# Design review: a nanobody against a MoaD/ThiS family protein

The target is a MoaD/ThiS family protein from a Deltaproteobacteria bacterium, possibly a single domain of it. The binder is a nanobody. Both the structures and the binding outcomes described here were computed from models of the complex; nothing was measured.

Target sequence: MARVRVKLAGMIERRMVNQVYEEELEKELRLKELFERLDKKGGRSKRYFKQMLKLPIQPVLLINGEQSDLPEALEKVVKDGDEIALLMPMAGG

Starting binder sequence: DVQLQESGGGLVQAGGSLRLSCAASGSLVGFKSVGWWRQAPGKEREFVARIDYFGRIKLADSVKGRFTISIDSAENTLALQMNRLKPEDTAVYYCFAYDGDTYWGQGTQVTVSS

Structure prediction before any mutation:
């Protein structure tokens, strides 16, 4: 069982989104599967993780404070204690 | 959705070469990344190579100097040139395209005999 924290923050469809999730994972999940699970648990038609990943500008993915490359990091297995952030870059301007 | 189909796999002796191709049903130009992963029996899927939207290439450390990835824009195909093959390169090779979702081909078997 892995306990993980996920933050999603940024502008999606002209709306500022700032979400924090804390999850207990009963089975091994890849990061993309965790994001899909969180999108489903929201109980809404909006898929914030998918929407952010589909934006023309690539979001920043941090795992335990370190930037990770997309899309390859999405295939990594999430570990107990991971702190994950998917952030829209705040461009100067 | 895009449909991806790999070809070019097969049996080759160690030290040999193979060229894999991936044909796409839609334009590869619009994807954030296109590339290759592989999976050996009993192992997790392993990143091999990708080209991003800006043409920047990333290769896994295990294949640097031996593998080359390219896009043939005239044929709308992604290629993986594999040189100096080793038995540890034996795997099913999967083409992928990424636009926020990942689309996979069905895979092509590469077997490198010693």

Residues are numbered sequentially along each chain, not by an antibody scheme.

The starting design sat on a patch of target helix and loop with charges of both signs. On one side, binder Arg50 and Lys58 (CDR2) formed salt bridges with target Glu72, and Lys58 also reached target Asp69. On the other, binder Asp99 and Asp101 (CDR3) paired with target Lys54, and Asp101 also with target Lys50. Between them, binder Phe96 and Tyr98 (CDR3) lay against target Pro71, with Tyr98 extending to target Leu74. Binder Lys32 (CDR1) hydrogen-bonded to target Gln58 and to the backbone of target Leu53 and Leu55. Framework residues Trp37 and Phe47 leaned on target Glu72, and Trp37 also on target Glu75. One blemish was binder Arg45, close to the like-charged target Arg30.

Each candidate below was built on the baseline, meaning the best design at that point.

## 1. Lysine 32 to isoleucine, glycine 100 to tyrosine

The first mutation replaced the CDR1 lysine that hydrogen-bonded to target Gln58 and the backbone of Leu53 and Leu55. The second put a large ring in CDR3, where Gly100 only grazed target Leu53 and Lys54.

The modelled interface of this double mutant was likely far worse than the baseline's, so neither mutation was kept. The model gave no dependable placement, so new contacts cannot be described. Isoleucine cannot replace lysine's side-chain hydrogen bonds, which may be part of the reason, but the bulk added at 100 was not tested separately.

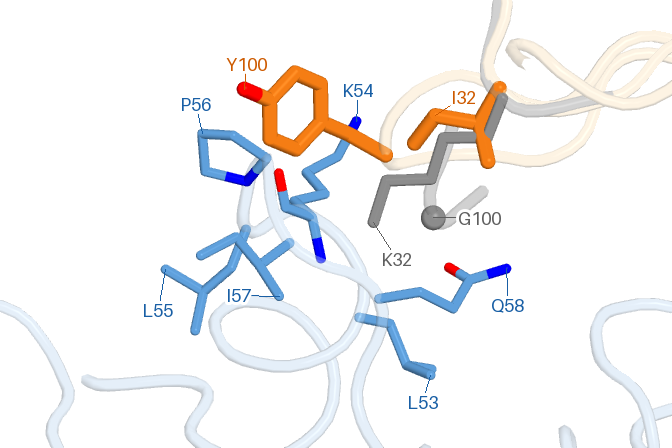
Lysine 32 to isoleucine and glycine 100 to tyrosine, laid onto the earlier design's pose, with the old side chains gray, the new ones orange and target residues including Leu53, Leu55 and Gln58 blue. These views use one predicted model apiece and draw its polar contacts as dashes; a bond that most other predictions lack is treated as absent in the text.

## 2. Valine 29 to serine, phenylalanine 96 to tyrosine

Val29 (CDR1) had no lasting contact with the target. Phe96 (CDR3) lay against target Pro71.

Should this pair be adopted, the target was predicted to be held more tightly. Both mutations entered the baseline. Tyr96 still lay against target Pro71, Ser29 still touched nothing, and Lys58 lost its packing against target Glu72. The contacts do not explain the gain; a polar hydroxyl at the interface edge may have helped, but the two mutations were not separated.

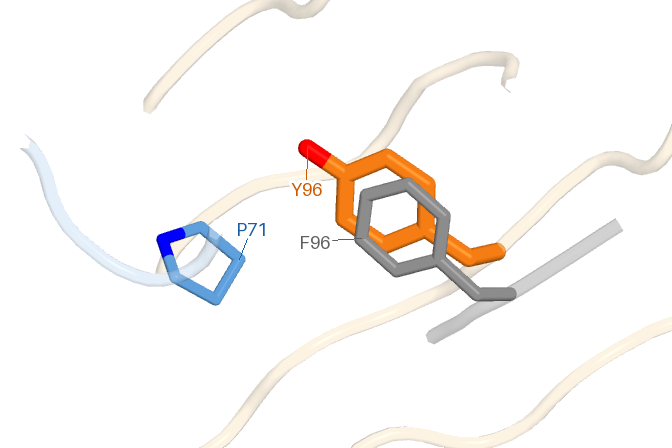
Phenylalanine 96 to tyrosine beside target Pro71.

## 3. Lysine 32 to arginine, tyrosine 96 to phenylalanine

This candidate kept a positive charge at Lys32, the residue bonded to target Gln58 and the backbone of Leu53 and Leu55. It also returned Tyr96, resting on target Pro71, to phenylalanine.

The double mutant was expected to bind the target less avidly than the baseline, which stood unchanged. Arg32 kept its hydrogen bonds to the backbone of target Leu53 and Leu55 but only lay against Gln58, while Phe96 still covered Pro71. Arginine's larger head may suit this spot less well, though the lost tyrosine hydroxyl could equally have contributed.

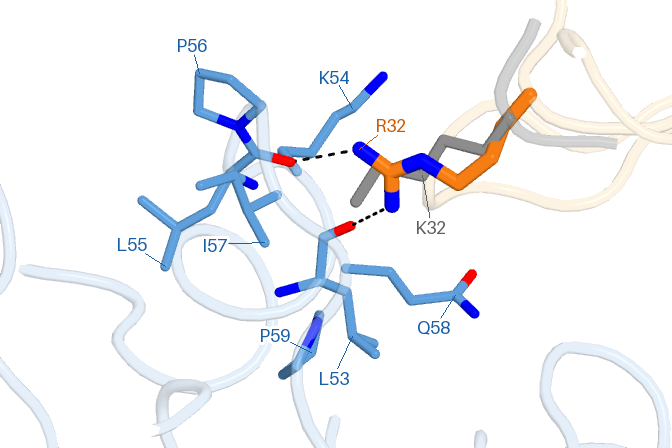
Lysine 32 to arginine near target Leu53, Leu55 and Gln58.

## 4. Lysine 32 to phenylalanine

Here Lys32 changed alone, trading its charge and its hydrogen bonds to target Gln58, Leu53 and Leu55 for an aromatic ring.

The modelled interface with phenylalanine 32 was likely worse than the baseline's, and lysine stayed. Phe32 lay across target Lys54, Leu55, Pro56 and Gln58, and binder Tyr98 gained a hydrogen bond and packing with Gln58. Against that, binder Asp101 lost its salt bridge with target Lys50. The new packing probably did not repay the lost polar contacts.

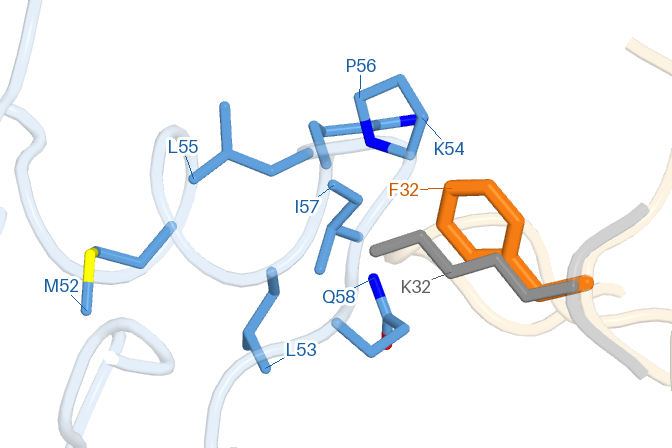
Lysine 32 to phenylalanine near target Lys54, Leu55, Pro56 and Gln58.

## 5. Arginine 50 to tyrosine, aspartate 99 to asparagine, aspartate 101 to threonine, threonine 102 to phenylalanine

Arg50 (CDR2) held target Glu72 by salt bridge and packing. In CDR3, Asp99 paired with target Lys54, Asp101 paired with and lay against target Lys50 and Lys54, and Thr102 brushed target Pro71 and Glu75.

Should all four mutations be adopted, the target was predicted to be held far more weakly. None was carried forward. The model settled on no reliable arrangement. The set removed charged groups that faced opposite charges on the target, a likely cause, although the share of each mutation is unknown.

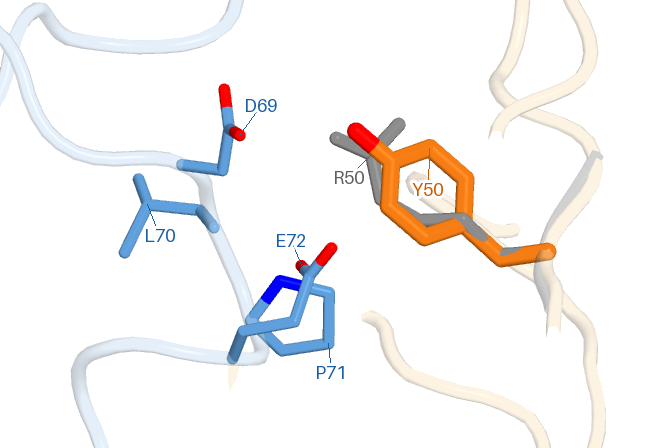
Arginine 50 to tyrosine, laid onto the earlier design's pose, near target Asp69, Pro71 and Glu72.

## 6. Lysine 32 to leucine

Lys32 was again changed alone, this time to an aliphatic side chain. The lysine still bonded to target Gln58 and the backbone of Leu53 and Leu55.

The leucine 32 mutant was expected to bind the target far less avidly than the baseline, so lysine remained. No trustworthy placement emerged. Leucine offers neither lysine's hydrogen bonding nor phenylalanine's flat aromatic surface, which may be why it fared worse than either.

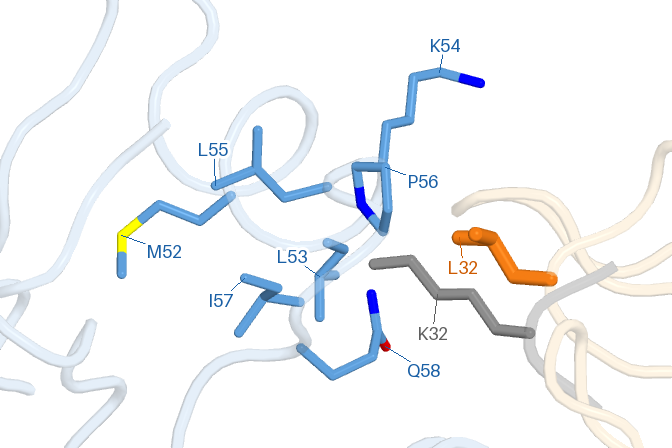
Lysine 32 to leucine near target Leu53, Leu55 and Gln58.

## 7. Tyrosine 53 to arginine

Tyr53 (CDR2) made no lasting contact with the target. This single mutation gave it a long, positively charged side chain.

The modelled interface with arginine 53 was likely better than the baseline's, and the mutation was carried forward. Arg53 now just reached target Pro56. So light a touch does not account for the gain, and the contacts offer no fuller explanation.

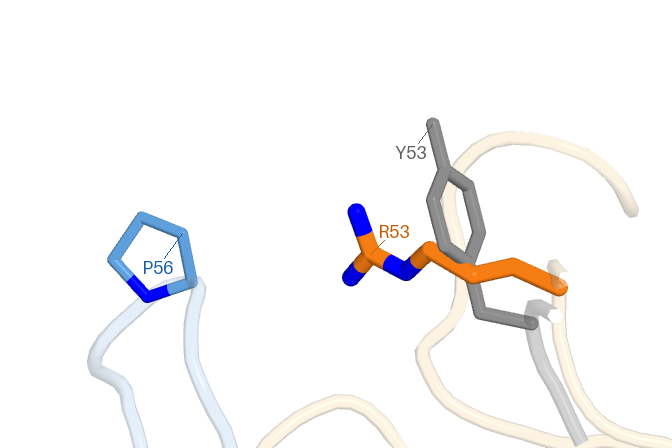
Tyrosine 53 to arginine beside target Pro56.

## 8. Glycine 30 to serine, lysine 32 to phenylalanine

Gly30 (CDR1) did not touch the target. Lys32 still made its hydrogen bonds to target Gln58, Leu53 and Leu55, now with Arg53 in the baseline.

Should this pair be adopted, the target was predicted to be held about as tightly as before. The baseline was left alone. Phe32 lay against target Lys54, Pro56 and Gln58, Tyr98 gained a hydrogen bond to Gln58, and Ser30 stayed clear of the target. Aromatic packing may here have roughly offset the lost lysine bonds.

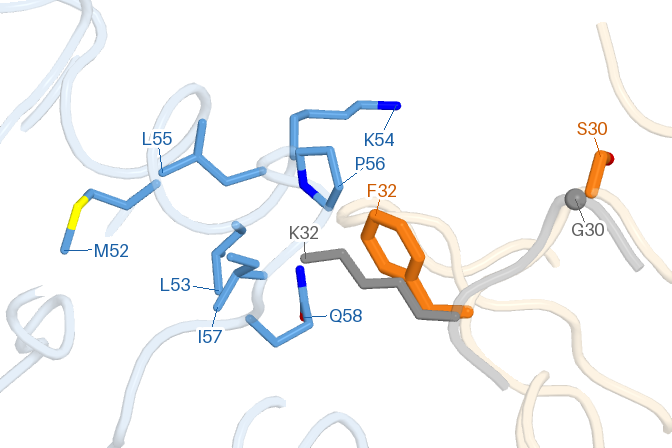
Lysine 32 to phenylalanine and glycine 30 to serine, near target Lys54, Pro56 and Gln58.

## 9. Serine 33 to methionine, aspartate 101 to tryptophan

Ser33 (CDR1) skimmed target Pro71. Asp101 (CDR3) formed salt bridges with target Lys50 and Lys54 and lay along Lys54.

This double mutant was expected to bind the target far less avidly than the baseline, and both original residues stayed. The complex could not be modelled with confidence. Tryptophan is neutral and cannot pair with the target lysines, a probable factor, but the bulkier methionine may also have mattered.

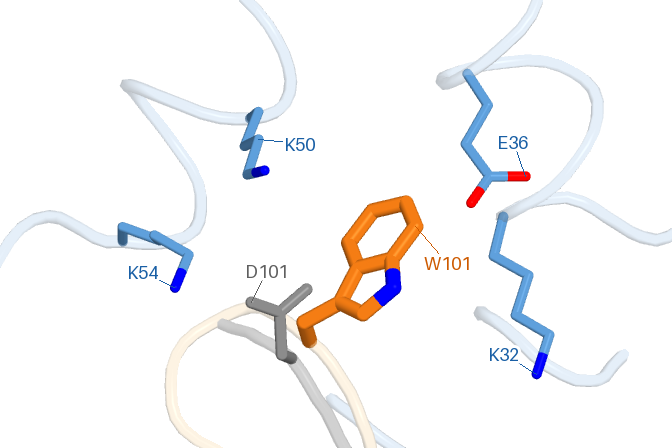
Aspartate 101 to tryptophan near target Lys50 and Lys54.

## 10. Serine 29 to leucine, lysine 32 to phenylalanine, arginine 56 to lysine, tyrosine 96 to phenylalanine

Ser29 (CDR1) and Arg56 (CDR2) had no lasting target contact. Lys32 bonded to target Gln58 and the backbone of Leu53 and Leu55, and Tyr96 rested on target Pro71.

The modelled interface of this quadruple mutant was likely about equal to the baseline's, which therefore stayed. Phe32 covered target Lys54, Leu55, Pro56 and Gln58, and Tyr98 both bonded to and lay against Gln58. Phe96 kept its place on Pro71, while Leu29 and Lys56 touched nothing. Gains and losses apparently balanced, but the contacts do not show how each mutation contributed.

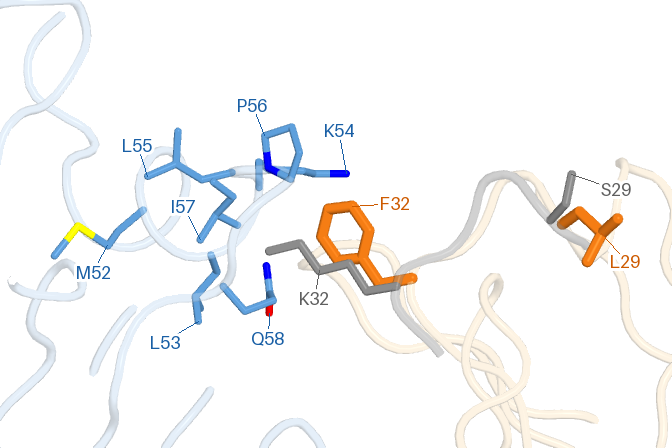
Lysine 32 to phenylalanine and serine 29 to leucine, near target Lys54, Leu55, Pro56 and Gln58.

## 11. Lysine 32 to phenylalanine

The lysine, with its hydrogen bonds to target Gln58, Leu53 and Leu55, was replaced alone, this time with Arg53 present.

Should phenylalanine 32 be adopted, the target was predicted to be held about equally tightly. Lysine stayed in the baseline. Phe32 lay against target Lys54, Pro56 and Gln58, and Tyr98 again bonded to and packed against Gln58. Unlike the same mutation before Arg53, no loss of Asp101's salt bridge with target Lys50 appeared, which may explain the milder result.

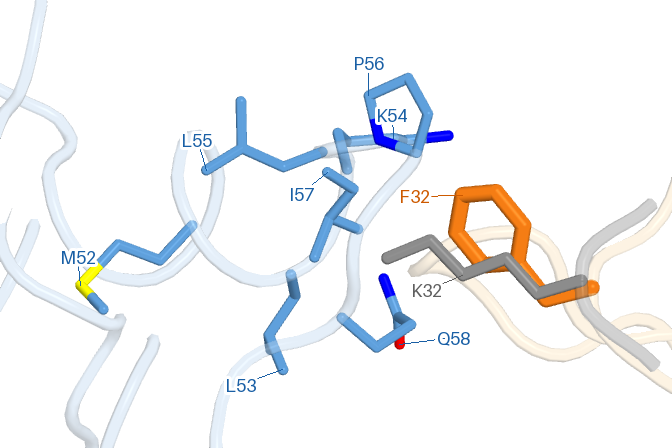
Lysine 32 to phenylalanine near target Lys54, Pro56 and Gln58.

## 12. Tyrosine 98 to tryptophan, aspartate 101 to glutamate

Tyr98 (CDR3) lay against target Pro71 and Leu74. Asp101 paired with target Lys50 and Lys54. The mutations kept an aromatic ring at one position and a negative charge at the other.

The double mutant was expected to bind the target less avidly than the baseline, which was retained. Trp98 still covered Pro71 and Leu74. Glu101 kept its salt bridge with Lys50 but only lay against Lys54. That lost charge pairing is a plausible reason, though the change in ring cannot be excluded.

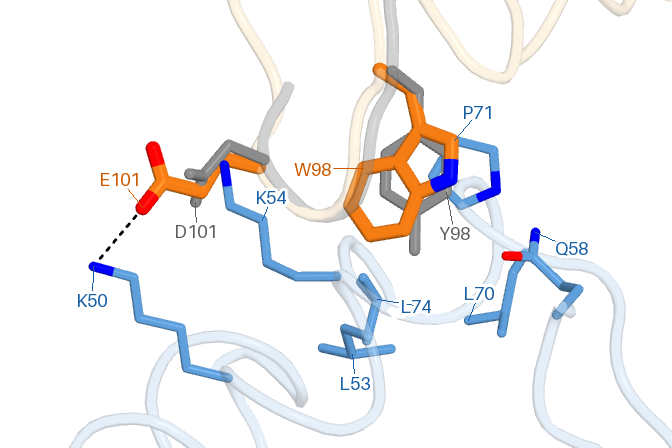
Tyrosine 98 to tryptophan and aspartate 101 to glutamate, near target Lys50, Lys54, Pro71 and Leu74.

## 13. Arginine 53 to tyrosine, tyrosine 98 to arginine

Arg53 lightly touched target Pro56, and Tyr98 lay against target Pro71 and Leu74. The first mutation restored the starting residue; the second put a positive charge in CDR3.

The modelled interface of this pair was likely far worse than the baseline's, and neither mutation was kept. The binder moved to a different site, where Tyr53 lay against target Leu62, Gly65, Ala85 and Leu87 and hydrogen-bonded to the backbone of Gly65, while its own backbone bonded to target Lys7. Arg98 held nothing. Losing the aromatic ring at 98 probably weakened the original site.

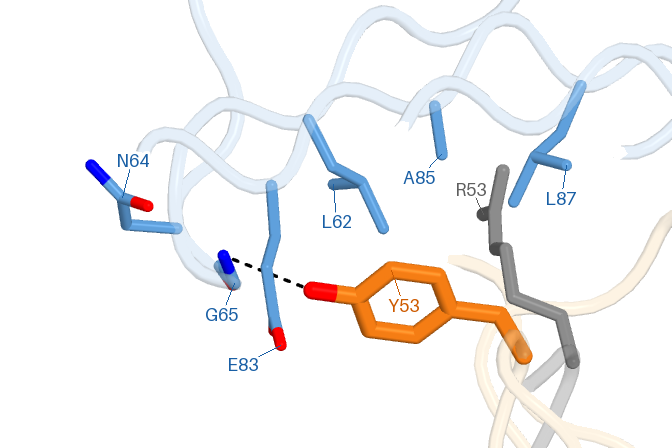
Arginine 53 to tyrosine, with the old binder laid onto the new pose, near target Leu62, Gly65, Ala85 and Leu87.

## 14. Arginine 50 to glycine, tyrosine 98 to glutamate, threonine 102 to valine, tyrosine 103 to aspartate

Arg50 gripped target Glu72, and Tyr98 covered target Pro71 and Leu74. Thr102 brushed target Pro71 and Glu75, and Tyr103 (CDR3) brushed target Lys54.

Should these four mutations be adopted, the target was predicted to be held far more weakly. The baseline went forward intact. No dependable pose was found. Removing Arg50's charge and Tyr98's ring together likely cost the most familiar contacts, but the effects cannot be divided.

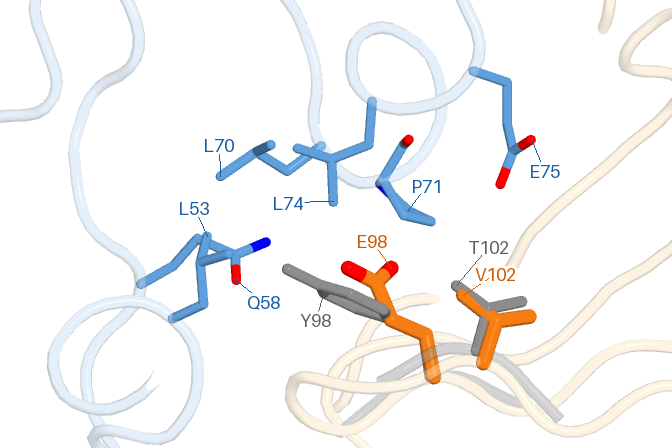
Tyrosine 98 to glutamate and threonine 102 to valine, laid onto the earlier design's pose, near target Pro71, Leu74 and Glu75.

## 15. Serine 33 to glycine, tyrosine 103 to methionine

Ser33 skimmed target Pro71, and Tyr103 skimmed target Lys54. Both mutations altered residues at the margin of the contact.

This double mutant was expected to bind the target less avidly than the baseline, so serine and tyrosine stayed. Gly33 and Met103 no longer held any lasting target contact. The loss of two light touches may have been enough, but which mattered more is unclear.

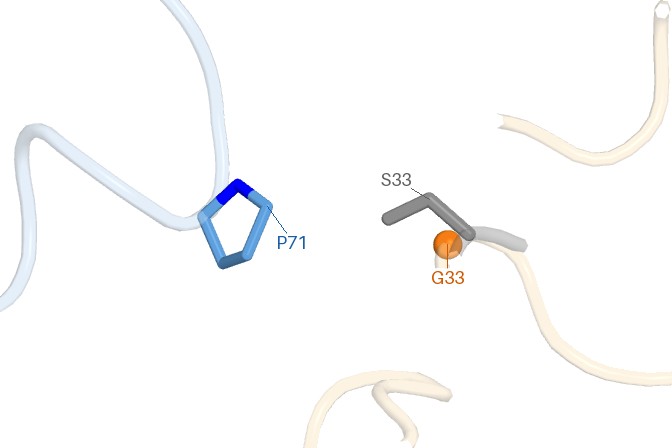
Serine 33 to glycine beside target Pro71.

## 16. Lysine 32 to leucine, aspartate 101 to tryptophan

Lys32 bonded to target Gln58 and the backbone of Leu53 and Leu55. Asp101 paired with target Lys50 and Lys54.

The modelled interface of this pair was likely far worse than the baseline's, and neither mutation was adopted. No reliable placement resulted. Both replacements gave up polar or charged contacts, a likely cause; leucine 32 had already fared as badly alone on an earlier baseline.

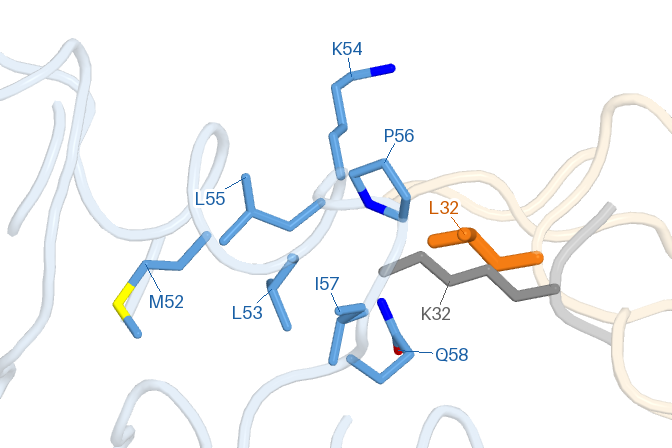
Lysine 32 to leucine near target Leu53, Leu55 and Gln58.

## 17. Tyrosine 98 to lysine, threonine 102 to serine

Tyr98 lay against target Pro71 and Leu74, while Thr102 grazed target Pro71 and Glu75. The second mutation was small; the first exchanged a ring for a charged chain.

Should this pair be adopted, the target was predicted to be held far more weakly. Tyr98 and Thr102 were retained. The modelled pose was not dependable. Lysine lacks the aromatic surface that covered Pro71 and Leu74, which probably counted against it.

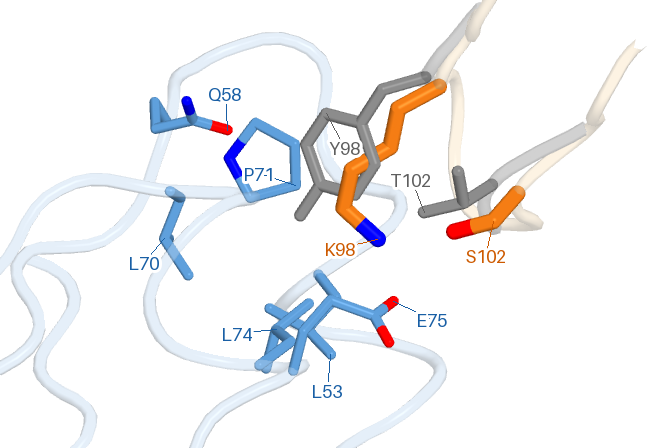
Tyrosine 98 to lysine and threonine 102 to serine, laid onto the earlier design's pose, near target Pro71, Leu74 and Glu75.

## 18. Glycine 30 to serine, phenylalanine 31 to leucine, lysine 32 to phenylalanine, arginine 56 to lysine

Gly30, Phe31 (CDR1) and Arg56 made no lasting target contact. Lys32 kept its hydrogen bonds to target Gln58, Leu53 and Leu55.

The quadruple mutant was expected to bind the target more avidly than the baseline, and all four mutations were carried forward. Phe32 lay against target Lys54 and Gln58, and Tyr98 hydrogen-bonded to Gln58. Tyr96 gained a hydrogen bond and packing with target Glu75, a plausible source of the improvement. Ser30, Leu31 and Lys56 still touched nothing, so their contributions remain unresolved.

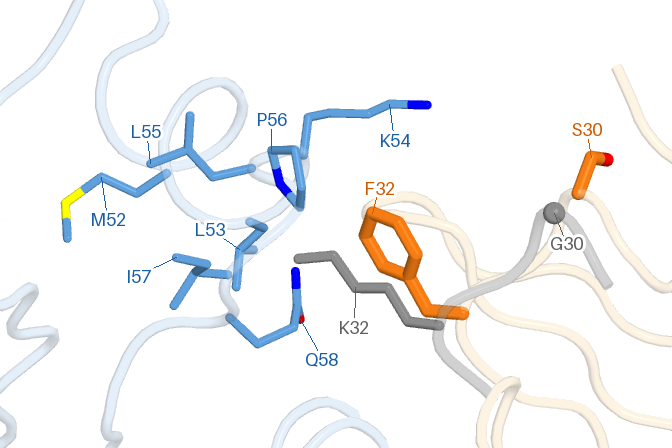
Lysine 32 to phenylalanine and glycine 30 to serine, near target Lys54 and Gln58.

## The final design

The last candidate was the best overall, predicted to be far better than the starting design. It carried serine 29, serine 30, leucine 31, phenylalanine 32, arginine 53, lysine 56 and tyrosine 96.

Final binder sequence: DVQLQESGGGLVQAGGSLRLSCAASGSLSSLFSVGWWRQAPGKEREFVARIDRFGKIKLADSVKGRFTISIDSAENTLALQMNRLKPEDTAVYYCYAYDGDTYWGQGTQVTVSS

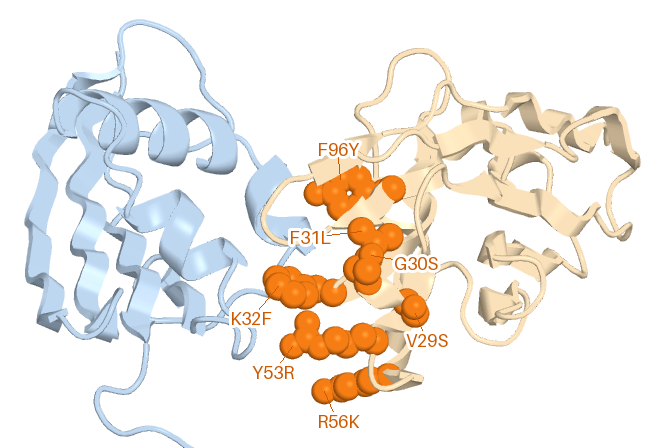
The whole final complex, with the target pale blue, the binder pale orange and the side chains that differ from the start shown as orange spheres.

## What this target wants from a binder

The predictions favor matching the target's charges. Toward target Asp69 and Glu72, binder positions 50 and 58 call for positive side chains: both candidates that neutralized Arg50 fared far worse, though always with other changes, and Lys58 was never varied. Toward target Lys50 and Lys54, positions 99 and 101 call for acids. Aspartate looks preferable to glutamate at 101, and tryptophan or threonine there is best avoided, though no change at either position was tested alone.

Target Pro71 and Leu74 favor an aromatic residue at 98. Tyrosine also bonds to target Gln58 in the final model, whereas arginine, lysine and glutamate all came with large predicted losses, again in combinations. At 96, tyrosine is a sensible choice because it can reach target Glu75, but phenylalanine was not clearly harmful.

Position 32 depends on its surroundings. Lysine works through hydrogen bonds and phenylalanine through packing; phenylalanine alone was worse before arginine 53 and about even after it. Leucine should be avoided, and isoleucine probably too. Arginine at 53 is favored by a test of its own. Serine at 33 is worth keeping, since neither glycine nor methionine helped in the pairs tried. Framework Trp37 and Phe47 lean on the target's acidic helix and were never varied, so leaving them alone is the cautious course.